# Mutating a nanobody against a DUF5110 domain-containing protein

The target was a DUF5110 domain-containing protein from Bacteroidota.

Target sequence: MNEISLYAFPDKKESSFDFYEDDGTSLEYRKGSYSVSHITLKAIDDESILEIGGANGEFKGKIANRQWNIIMHVENKPVSVRCNEKLIPDEKYFWDESRKELTISGIIAPAIVKVKR

Starting nanobody, numbered sequentially rather than by an antibody scheme: QVQLQESGGGLVQAGGSLRLSCAASGSTSSIEDDGWYRQAPGKQRELVAHSSDEILLLYADSVKGRFTISRDNAKNTVYLQMNSLKPEDTAVYYCNAQFNDDDDKRVEYWGQGTQVTVSS

Predicted structure:
């Protein structure tokens, strides 16, 4: 699988997670054959900031171009969305007012996604 | 020492539902992170769902909208609700949970696995 859906619920409390991957069928992970992606989410001032780190480490079968689909729950339509300092145009993300959900598809790590409220 | 025990696996017809449970014992602290992975014969182990303090929820795209991870902190139990099951969901399902030890170090534990078989 080369796609992962990430549901984010921004909070003043920072949350972090190490996304670990290996081949699942060998003991090579005990010898350093695995990868880790560090993911963080926090809300600071009028922004929600999601960081998806690159996959550090190597193992057989590692997915080179993993796509991240971000579903972020926010109270209002975003004023702006940036990824790696670049503005994401409105037509490149989807805002669902009834569900209070912002969807940004096809993100390739490493990525810093900033959602301004 | 924390031990994780899965339950709720079994045989189910396609389109059916199962609820997996993963009970943690031996811990003096609450679950910090929890997750479910699965492995079918001859395939890599893959992430099914992960929850980081219920603020960050990850789902493999193949289970999105059908599976829901949750937990009950009072019971130190993690759940995976699996709806609209497909034969492709057939696998051994493993729970994973992380706790802080007495030194605020994150420690990870794995269960032994429970078989889920979805017949067509």
């Amino acid at each position: 699988m080369n796609e992962i859906s990430l549901y984010a619920f921004p909070d003043k409390k920072e949350s972090s997670f190490d996304f670990y991957e290996d081949d699942g069928t060998s003991l090579e992970y005990r010898k350093g054959s695995y990868s880790v992606s560090h993911i963080t989410l926090k809300a600071i001032d009028d922004e929600s900031i999601l960081e998806i780190g690159g996959a550090n480490g190597e193992f057989k079968g590692k997915i080179a171009n993993r796509q991240w689909n971000i579903i972020m729950h926010v109270e209002n339509k975003p004023v702006s969305v940036r990824c790696n300092e670049k503005l994401i145009p409105d037509e490149k993300y989807f805002w669902d007012e009834s569900r209070k959900e912002l969807t940004i598809s096809g993100i390739i790590a490493p990525a810093i996604v900033k959602v301004k409220r | 020492q924390v031990q994780l025990q899965e339950s709720g696996g079994g045989l189910v017809q396609a389109g059916g539902s199962l609820r997996l449970s993963c009970a943690a014992s031996g811990s003096t602290s609450s679950i910090e992170d929890d997750g479910w992975y699965r492995q079918a014969p001859g395939k890599q182990r893959e992430l099914v769902a992960h929850s980081s303090d219920e603020i960050l929820l990850l789902y493999a795209d193949s289970v999105k909208g059908r599976f829901t991870i949750s937990r009950d902190n009072a019971k130190n139990t993690v759940y995976l609700q699996m709806n609209s099951l497909k034969p492709e969901d057939t696998a051994v399902y493993y729970c994973n949970a992380q706790f802080n030890d007495d030194d605020d170090k994150r420690v990870e534990y794995w269960g032994q696995g429970t078989q889920v078989t979805v017949s067509s």

Nothing was measured in the lab: every structure and every outcome was a computational prediction.

## The CDR1 and CDR3 loops

In our computational screen, the first step, E32->Y/E108->R, was predicted to strengthen binding greatly. The starting nanobody had no reliable placement on the target. Now its Y32 hydrogen-bonded to target S16 and rested against F17, while its R108 bonded to the backbone of target D18 and lay against Y20. Removing negative charge near that aspartate may have helped, as may the new aromatic packing. This variant became the incumbent, the design to build on.

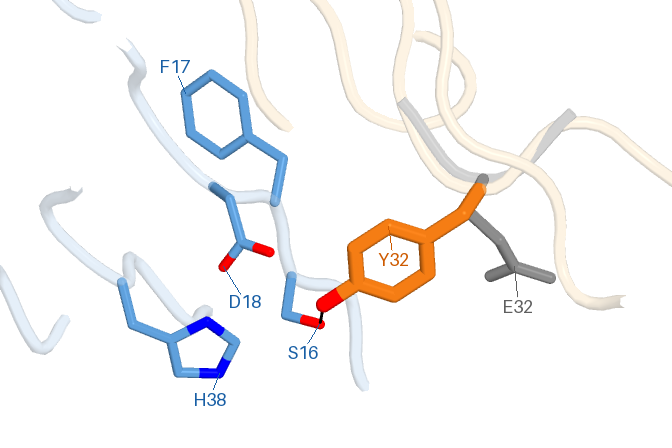
E32->Y near target S16, F17 and D18, with the old binder laid onto the new pose, the old side chain gray, the new one orange and target residues blue. In every panel, a dashed line is a polar contact in that particular model; the text counts only contacts that most of the models share.

## CDR2 and the target's strands

The S51->D/L56->K variant showed sharply reduced predicted binding. In the incumbent, S51 only grazed target F17, but L56 nestled among target A8, F17, I39, T40 and L41. The variant could not be placed with confidence, plausibly because a charged lysine suited that largely hydrophobic patch poorly.

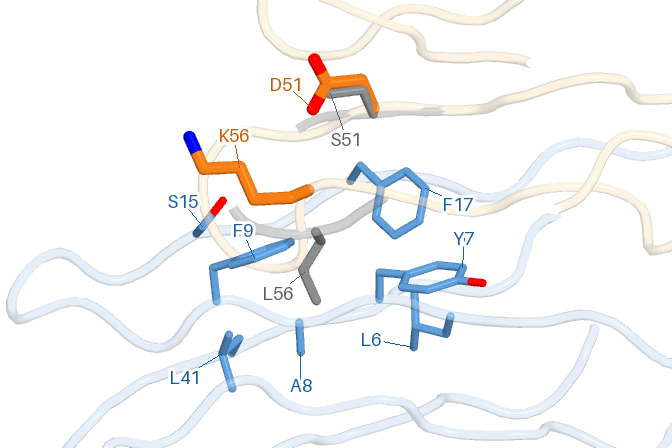
S51->D/L56->K laid onto the earlier pose, near target A8, F17 and L41.

The L56->V/L57->W variant was expected to leave the nanobody far less able to bind. Its W57 kept leucine's backbone hydrogen bond to target Y7 and its packing against F9. The shorter V56 touched target L6, F17 and L41 but no longer A8, I39 or T40, suggesting that reach mattered as well as hydrophobicity.

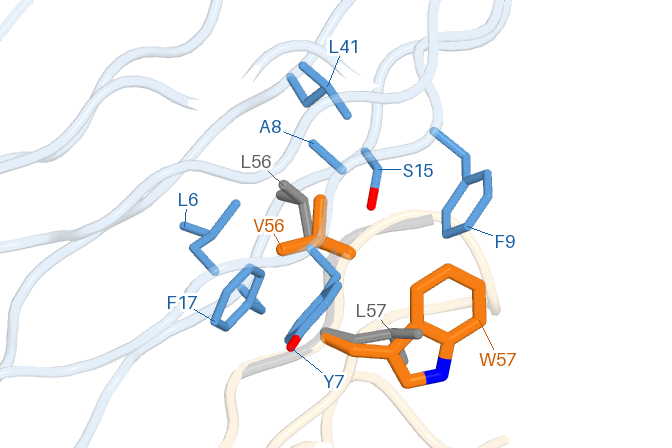
L56->V/L57->W beside target L6, Y7, F9, F17 and L41.

Let's talk about L56->R/L57->S. It hurt predicted binding badly, and no dependable pose remained. Both binder leucines had lain against nonpolar target side chains, so a charge at 56 and a small polar group at 57 probably removed much of that packing.

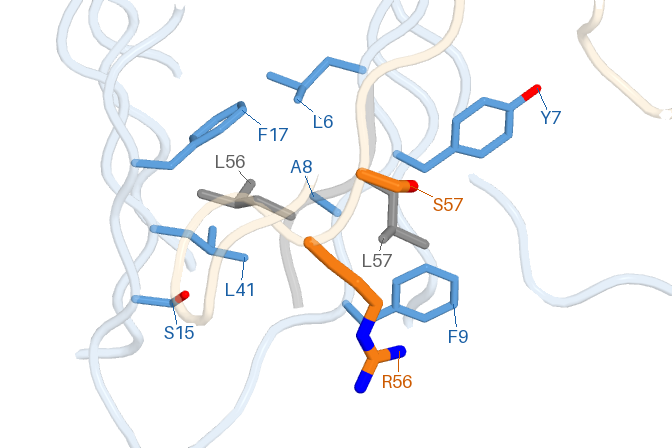
L56->R/L57->S laid onto the earlier pose, near target Y7, F9, F17 and L41.

## The loops around target F17 and D18

In the screen, D33->S/L58->I was predicted to weaken binding. Binder D33, in CDR1, had leaned on target F17 and hydrogen-bonded to the D18 backbone, whereas serine merely brushed F17. Binder I58 kept leucine's contacts with target I4, F17, F19 and W68 and added L6, so the serine looked the likelier cause.

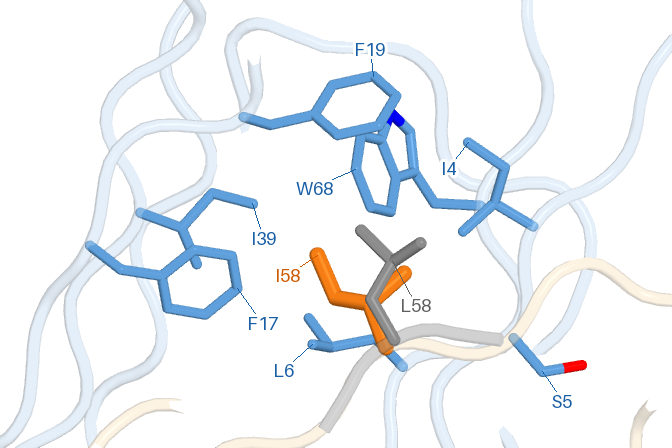
L58->I among target I4, L6, F17, F19 and W68.

The S52->G/R108->H variant showed reduced binding in the prediction. Glycine gave up serine's hydrogen bond to target S15 and most of its contact with F17. Histidine stayed against target Y20 but lost the bond to the D18 backbone, perhaps for lack of arginine's length. Framework bonds to target D23 and G24 disappeared too.

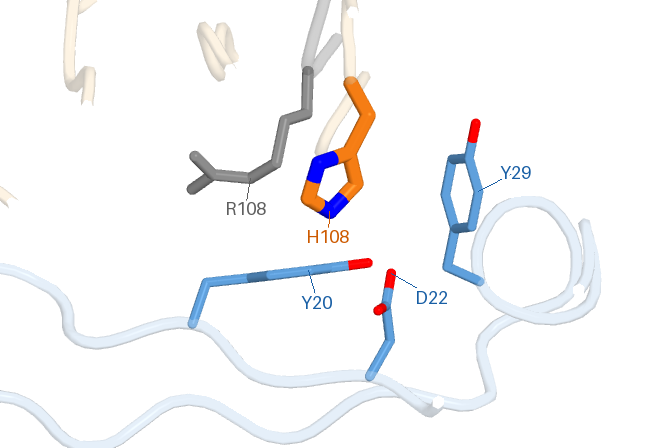
R108->H near target Y20, D22 and Y29, with the old binder laid onto the new pose.

The D33->E/L56->F variant was expected to leave the binder less able to bind. Its E33 preserved aspartate's packing and hydrogen bond, and its F56 spread further, reaching target L6, S15, S16 and L50 while leaving A8. But binder Y32 slipped off target F17. The larger side chains may have displaced their neighbours.

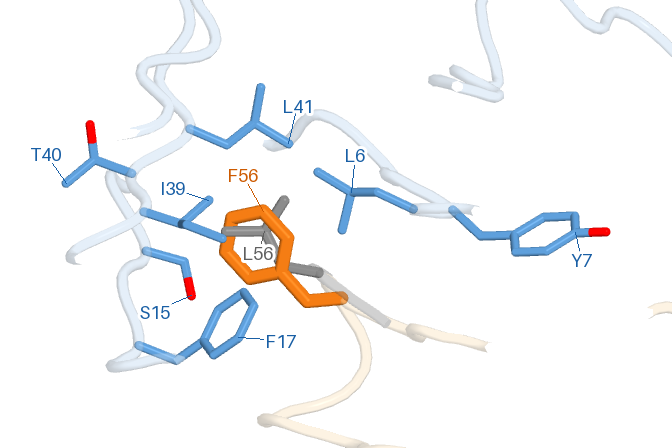
L56->F among target L6, S15, F17, I39 and L41.

Now take I55->A/L58->I. It helped predicted binding, and both mutations joined the incumbent. Binder A55 lost contact with target S15 but kept the backbone bond to F9, which needed no large side chain. Binder I58 again added target L6, and S52 traded its bond with target S15 for one to the S16 backbone. CDR2 may have settled more snugly, though neither mutation was tested alone.

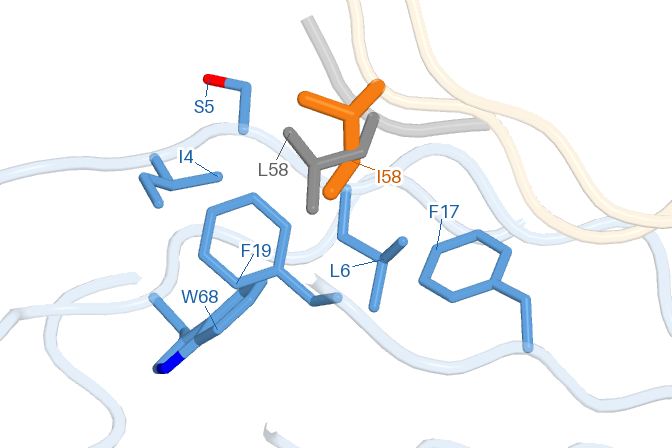
L58->I beside target I4, L6, F17, F19 and W68.

Our screen predicted that D33->S/A55->V would weaken binding. Valine restored contact with target S15, but serine again lost the bond to the target's D18 backbone and most of the packing against F17. The extra contact at binder position 55 apparently did not compensate.

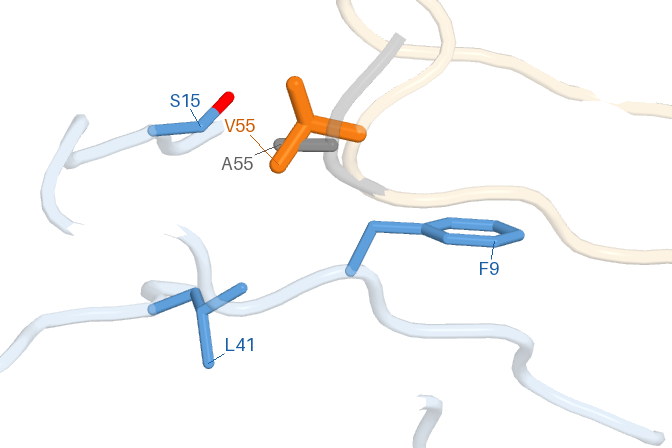
A55->V near target F9, S15 and L41.

The D33->S/Q98->Y variant showed greatly reduced computed binding. In CDR3, Q98 had hydrogen-bonded to target D18, which the bulky tyrosine scarcely met. Binder S33 stayed against target F17 this time but made no bond to the D18 backbone. Losing both links to that aspartate could explain the large drop.

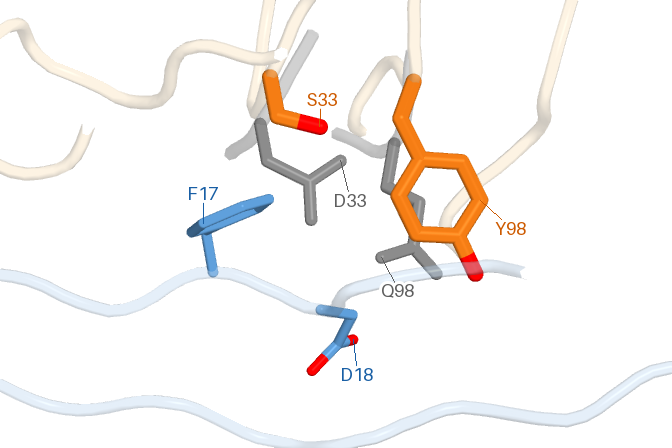
D33->S/Q98->Y beside target F17 and D18.

The S51->H/R106->E variant was expected to bind less well. Binder E106 exchanged arginine's faint contact with target D18 for packing and a hydrogen bond with target Y34, while binder H51 found no lasting partner. Meanwhile, CDR1 lost Y32's packing against target F17 and D33's bond to target D18, which may have outweighed the gain.

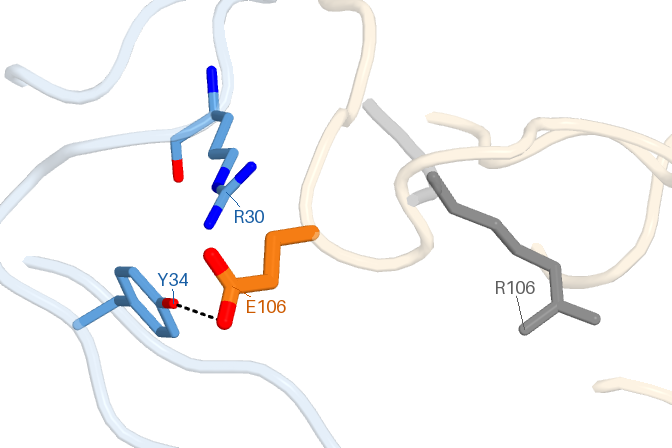
R106->E near target R30 and Y34, with the old binder laid onto the new pose.

## CDR2 and its neighbours along the sheet

Let's turn to L56->T/R106->T. It hurt predicted binding severely. The incumbent's L56 by now touched target L6, A8, S15, S16, F17, I39, T40 and L41, and the smaller, more polar threonine kept only L6 and F17. Binder position 106 lost just a marginal contact, so an underfilled hydrophobic patch seemed the better explanation.

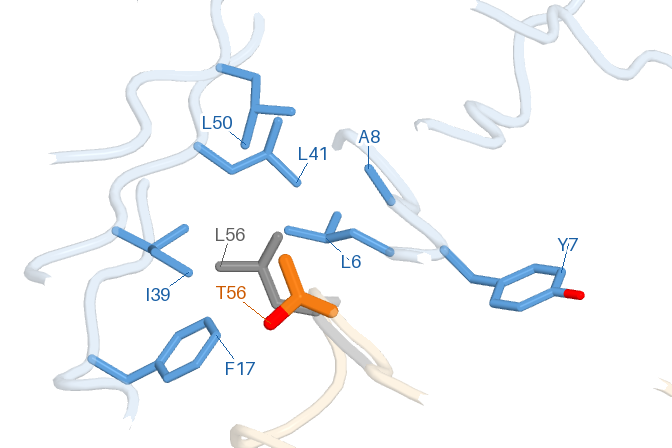
L56->T among target L6, A8, F17, I39 and L41.

The S51->F/S52->Q variant showed much weaker modelled binding. The new phenylalanine had no stable contact with the target. Glutamine still lay against target F17 but lost serine's bond to the S16 backbone, and binder D33 let go of target D18. This stretch of CDR2 may have had little room for bulk.

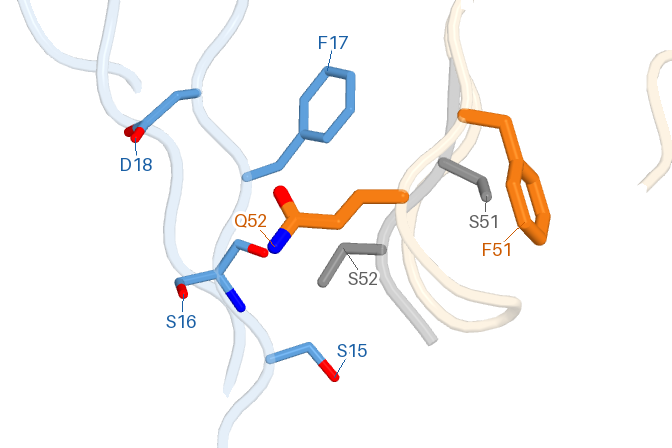
S51->F/S52->Q near target S15, S16, F17 and D18.

The Y32->W/L57->I variant was expected to leave the nanobody much less able to bind. Tryptophan, lacking tyrosine's hydroxyl, only skimmed target S16, losing the hydrogen bond there and the packing against F17. Isoleucine held the backbone bond to target Y7 but came away from F9. Staying within a chemical class apparently did not preserve the fit.

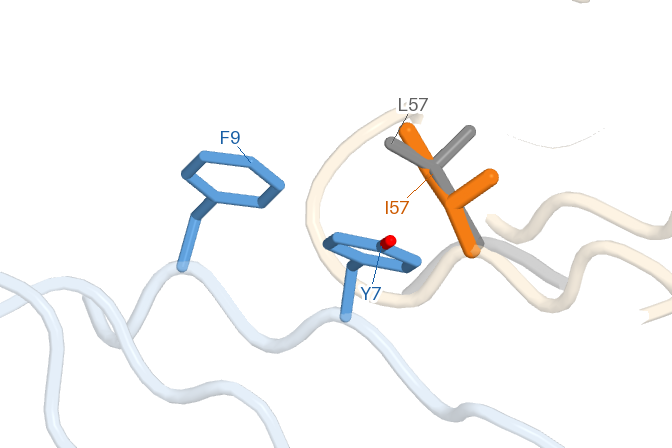
L57->I beside target Y7 and F9.

## The target strand from S15 to D18

In the screen, Y32->I/D33->S was predicted to weaken binding greatly. Binder I32 made no persistent contact, and S33 hardly reached target F17. CDR1 thus lost its hydrogen bonds to target S16 and D18 and nearly all of these residues' packing, which probably loosened its hold on the strand.

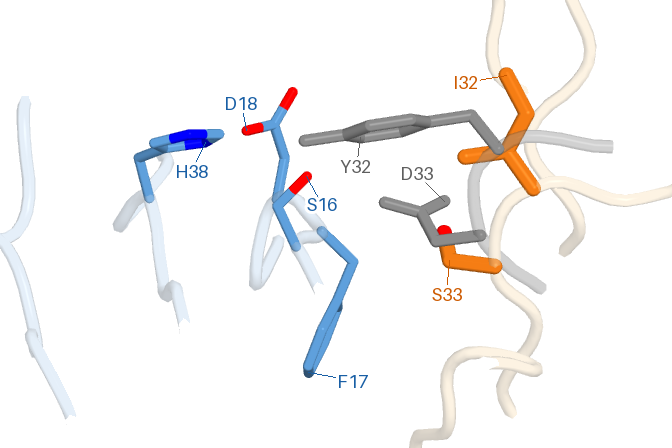
Y32->I/D33->S near target S16, F17 and D18.

Consider D33->R/L56->G. It did great harm to predicted binding, and the nanobody could no longer be placed reliably. Glycine removed the side chain that had filled the target's hydrophobic patch, while arginine put a long, positive group where aspartate had fitted beside target F17. Either could have been responsible.

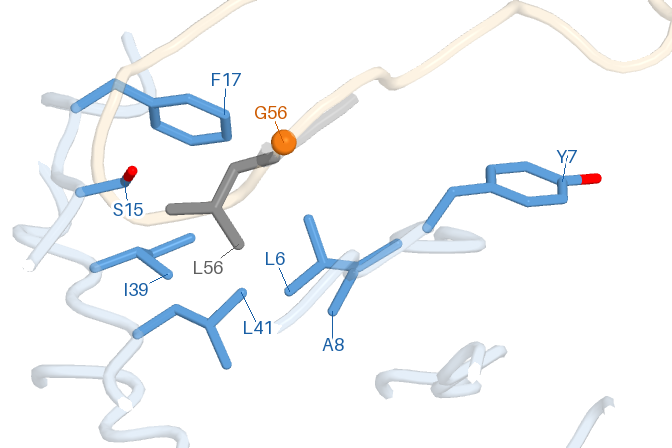
L56->G laid onto the earlier pose, near target L6, F17, I39 and L41.

The S52->G/Q98->N variant showed improved predicted binding and became the incumbent. The shorter asparagine kept the hydrogen bond to target D18, while glycine gave up the bond to the target's S16 backbone. Nearby, binder H50 gained packing against target F17, binder D53 bonded to target S15, and binder A55 met target F9. Glycine may have let CDR2 adjust, but it had also appeared in an unfavorable step with R108->H, so it could not take the credit alone.

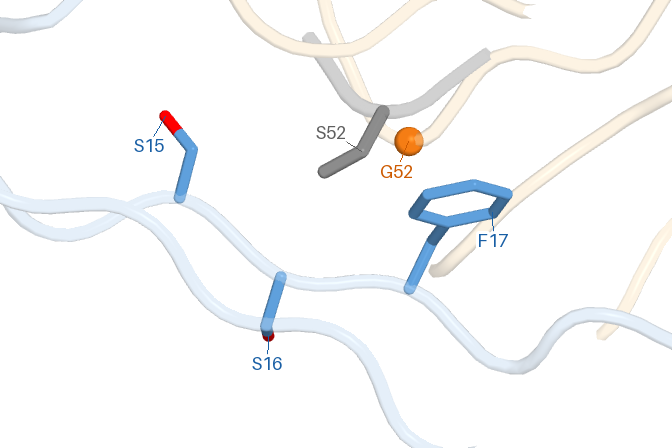
S52->G beside target S15, S16 and F17.

The Y32->S/D33->S variant was expected to leave the binder far less able to bind. Neither serine kept a steady contact, so the bonds and packing that these positions had made with target S16, F17 and D18 vanished. Binder N98 also lost its bond to target D18. A hydroxyl without tyrosine's ring and reach seemed insufficient.

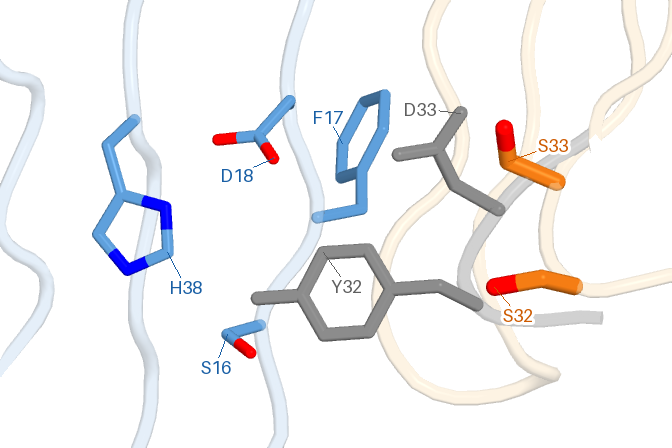
Y32->S/D33->S near target S16, F17, D18 and H38.

## The whole interface

The best design carried E32->Y/S52->G/I55->A/L58->I/Q98->N/E108->R and was predicted to bind far better than the starting nanobody, with a confidently modelled interface.

Final sequence: QVQLQESGGGLVQAGGSLRLSCAASGSTSSIYDDGWYRQAPGKQRELVAHSGDEALLIYADSVKGRFTISRDNAKNTVYLQMNSLKPEDTAVYYCNANFNDDDDKRVRYWGQGTQVTVSS

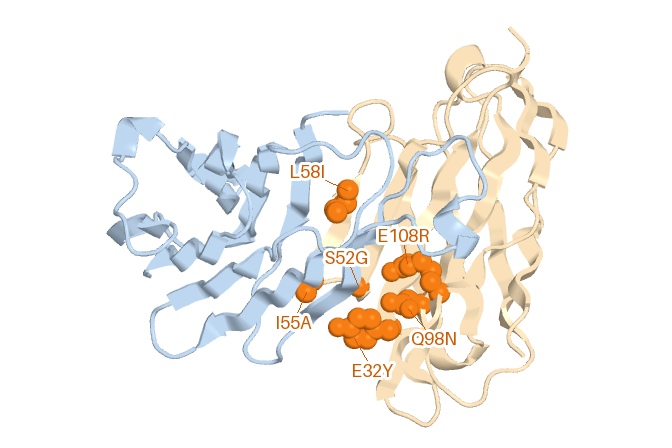
The final complex, with the target pale blue, the binder pale orange and side chains that differ from the start as orange spheres.

So what did this target want? The predictions favored a hydrophobic CDR2 running along its strands. That meant leucine at binder position 56, among target L6, A8, F17, I39 and L41, and isoleucine at 58, against target I4, F19 and W68. A small alanine at 55 and leucine at 57 paired their backbones with target F9 and Y7.

Around target S16 to Y20, the predictions favored hydrogen bonding backed by packing: tyrosine at binder position 32, aspartate at 33 despite the like charge of target D18, an amide at 98 and arginine at 108. In the final model, binder R106 and R45 formed salt bridges with target D18 and D22, and framework residues L47 and W110 covered target F19 and Y20.

Because mutations came in pairs, each single-position preference remained an inference. With that caution, the predictions favored avoiding charged, smaller or aromatic replacements for binder L56, bulk at 51, 52 and 98, and mutations at 32 or 33 that surrendered their hold on target S16, F17 and D18.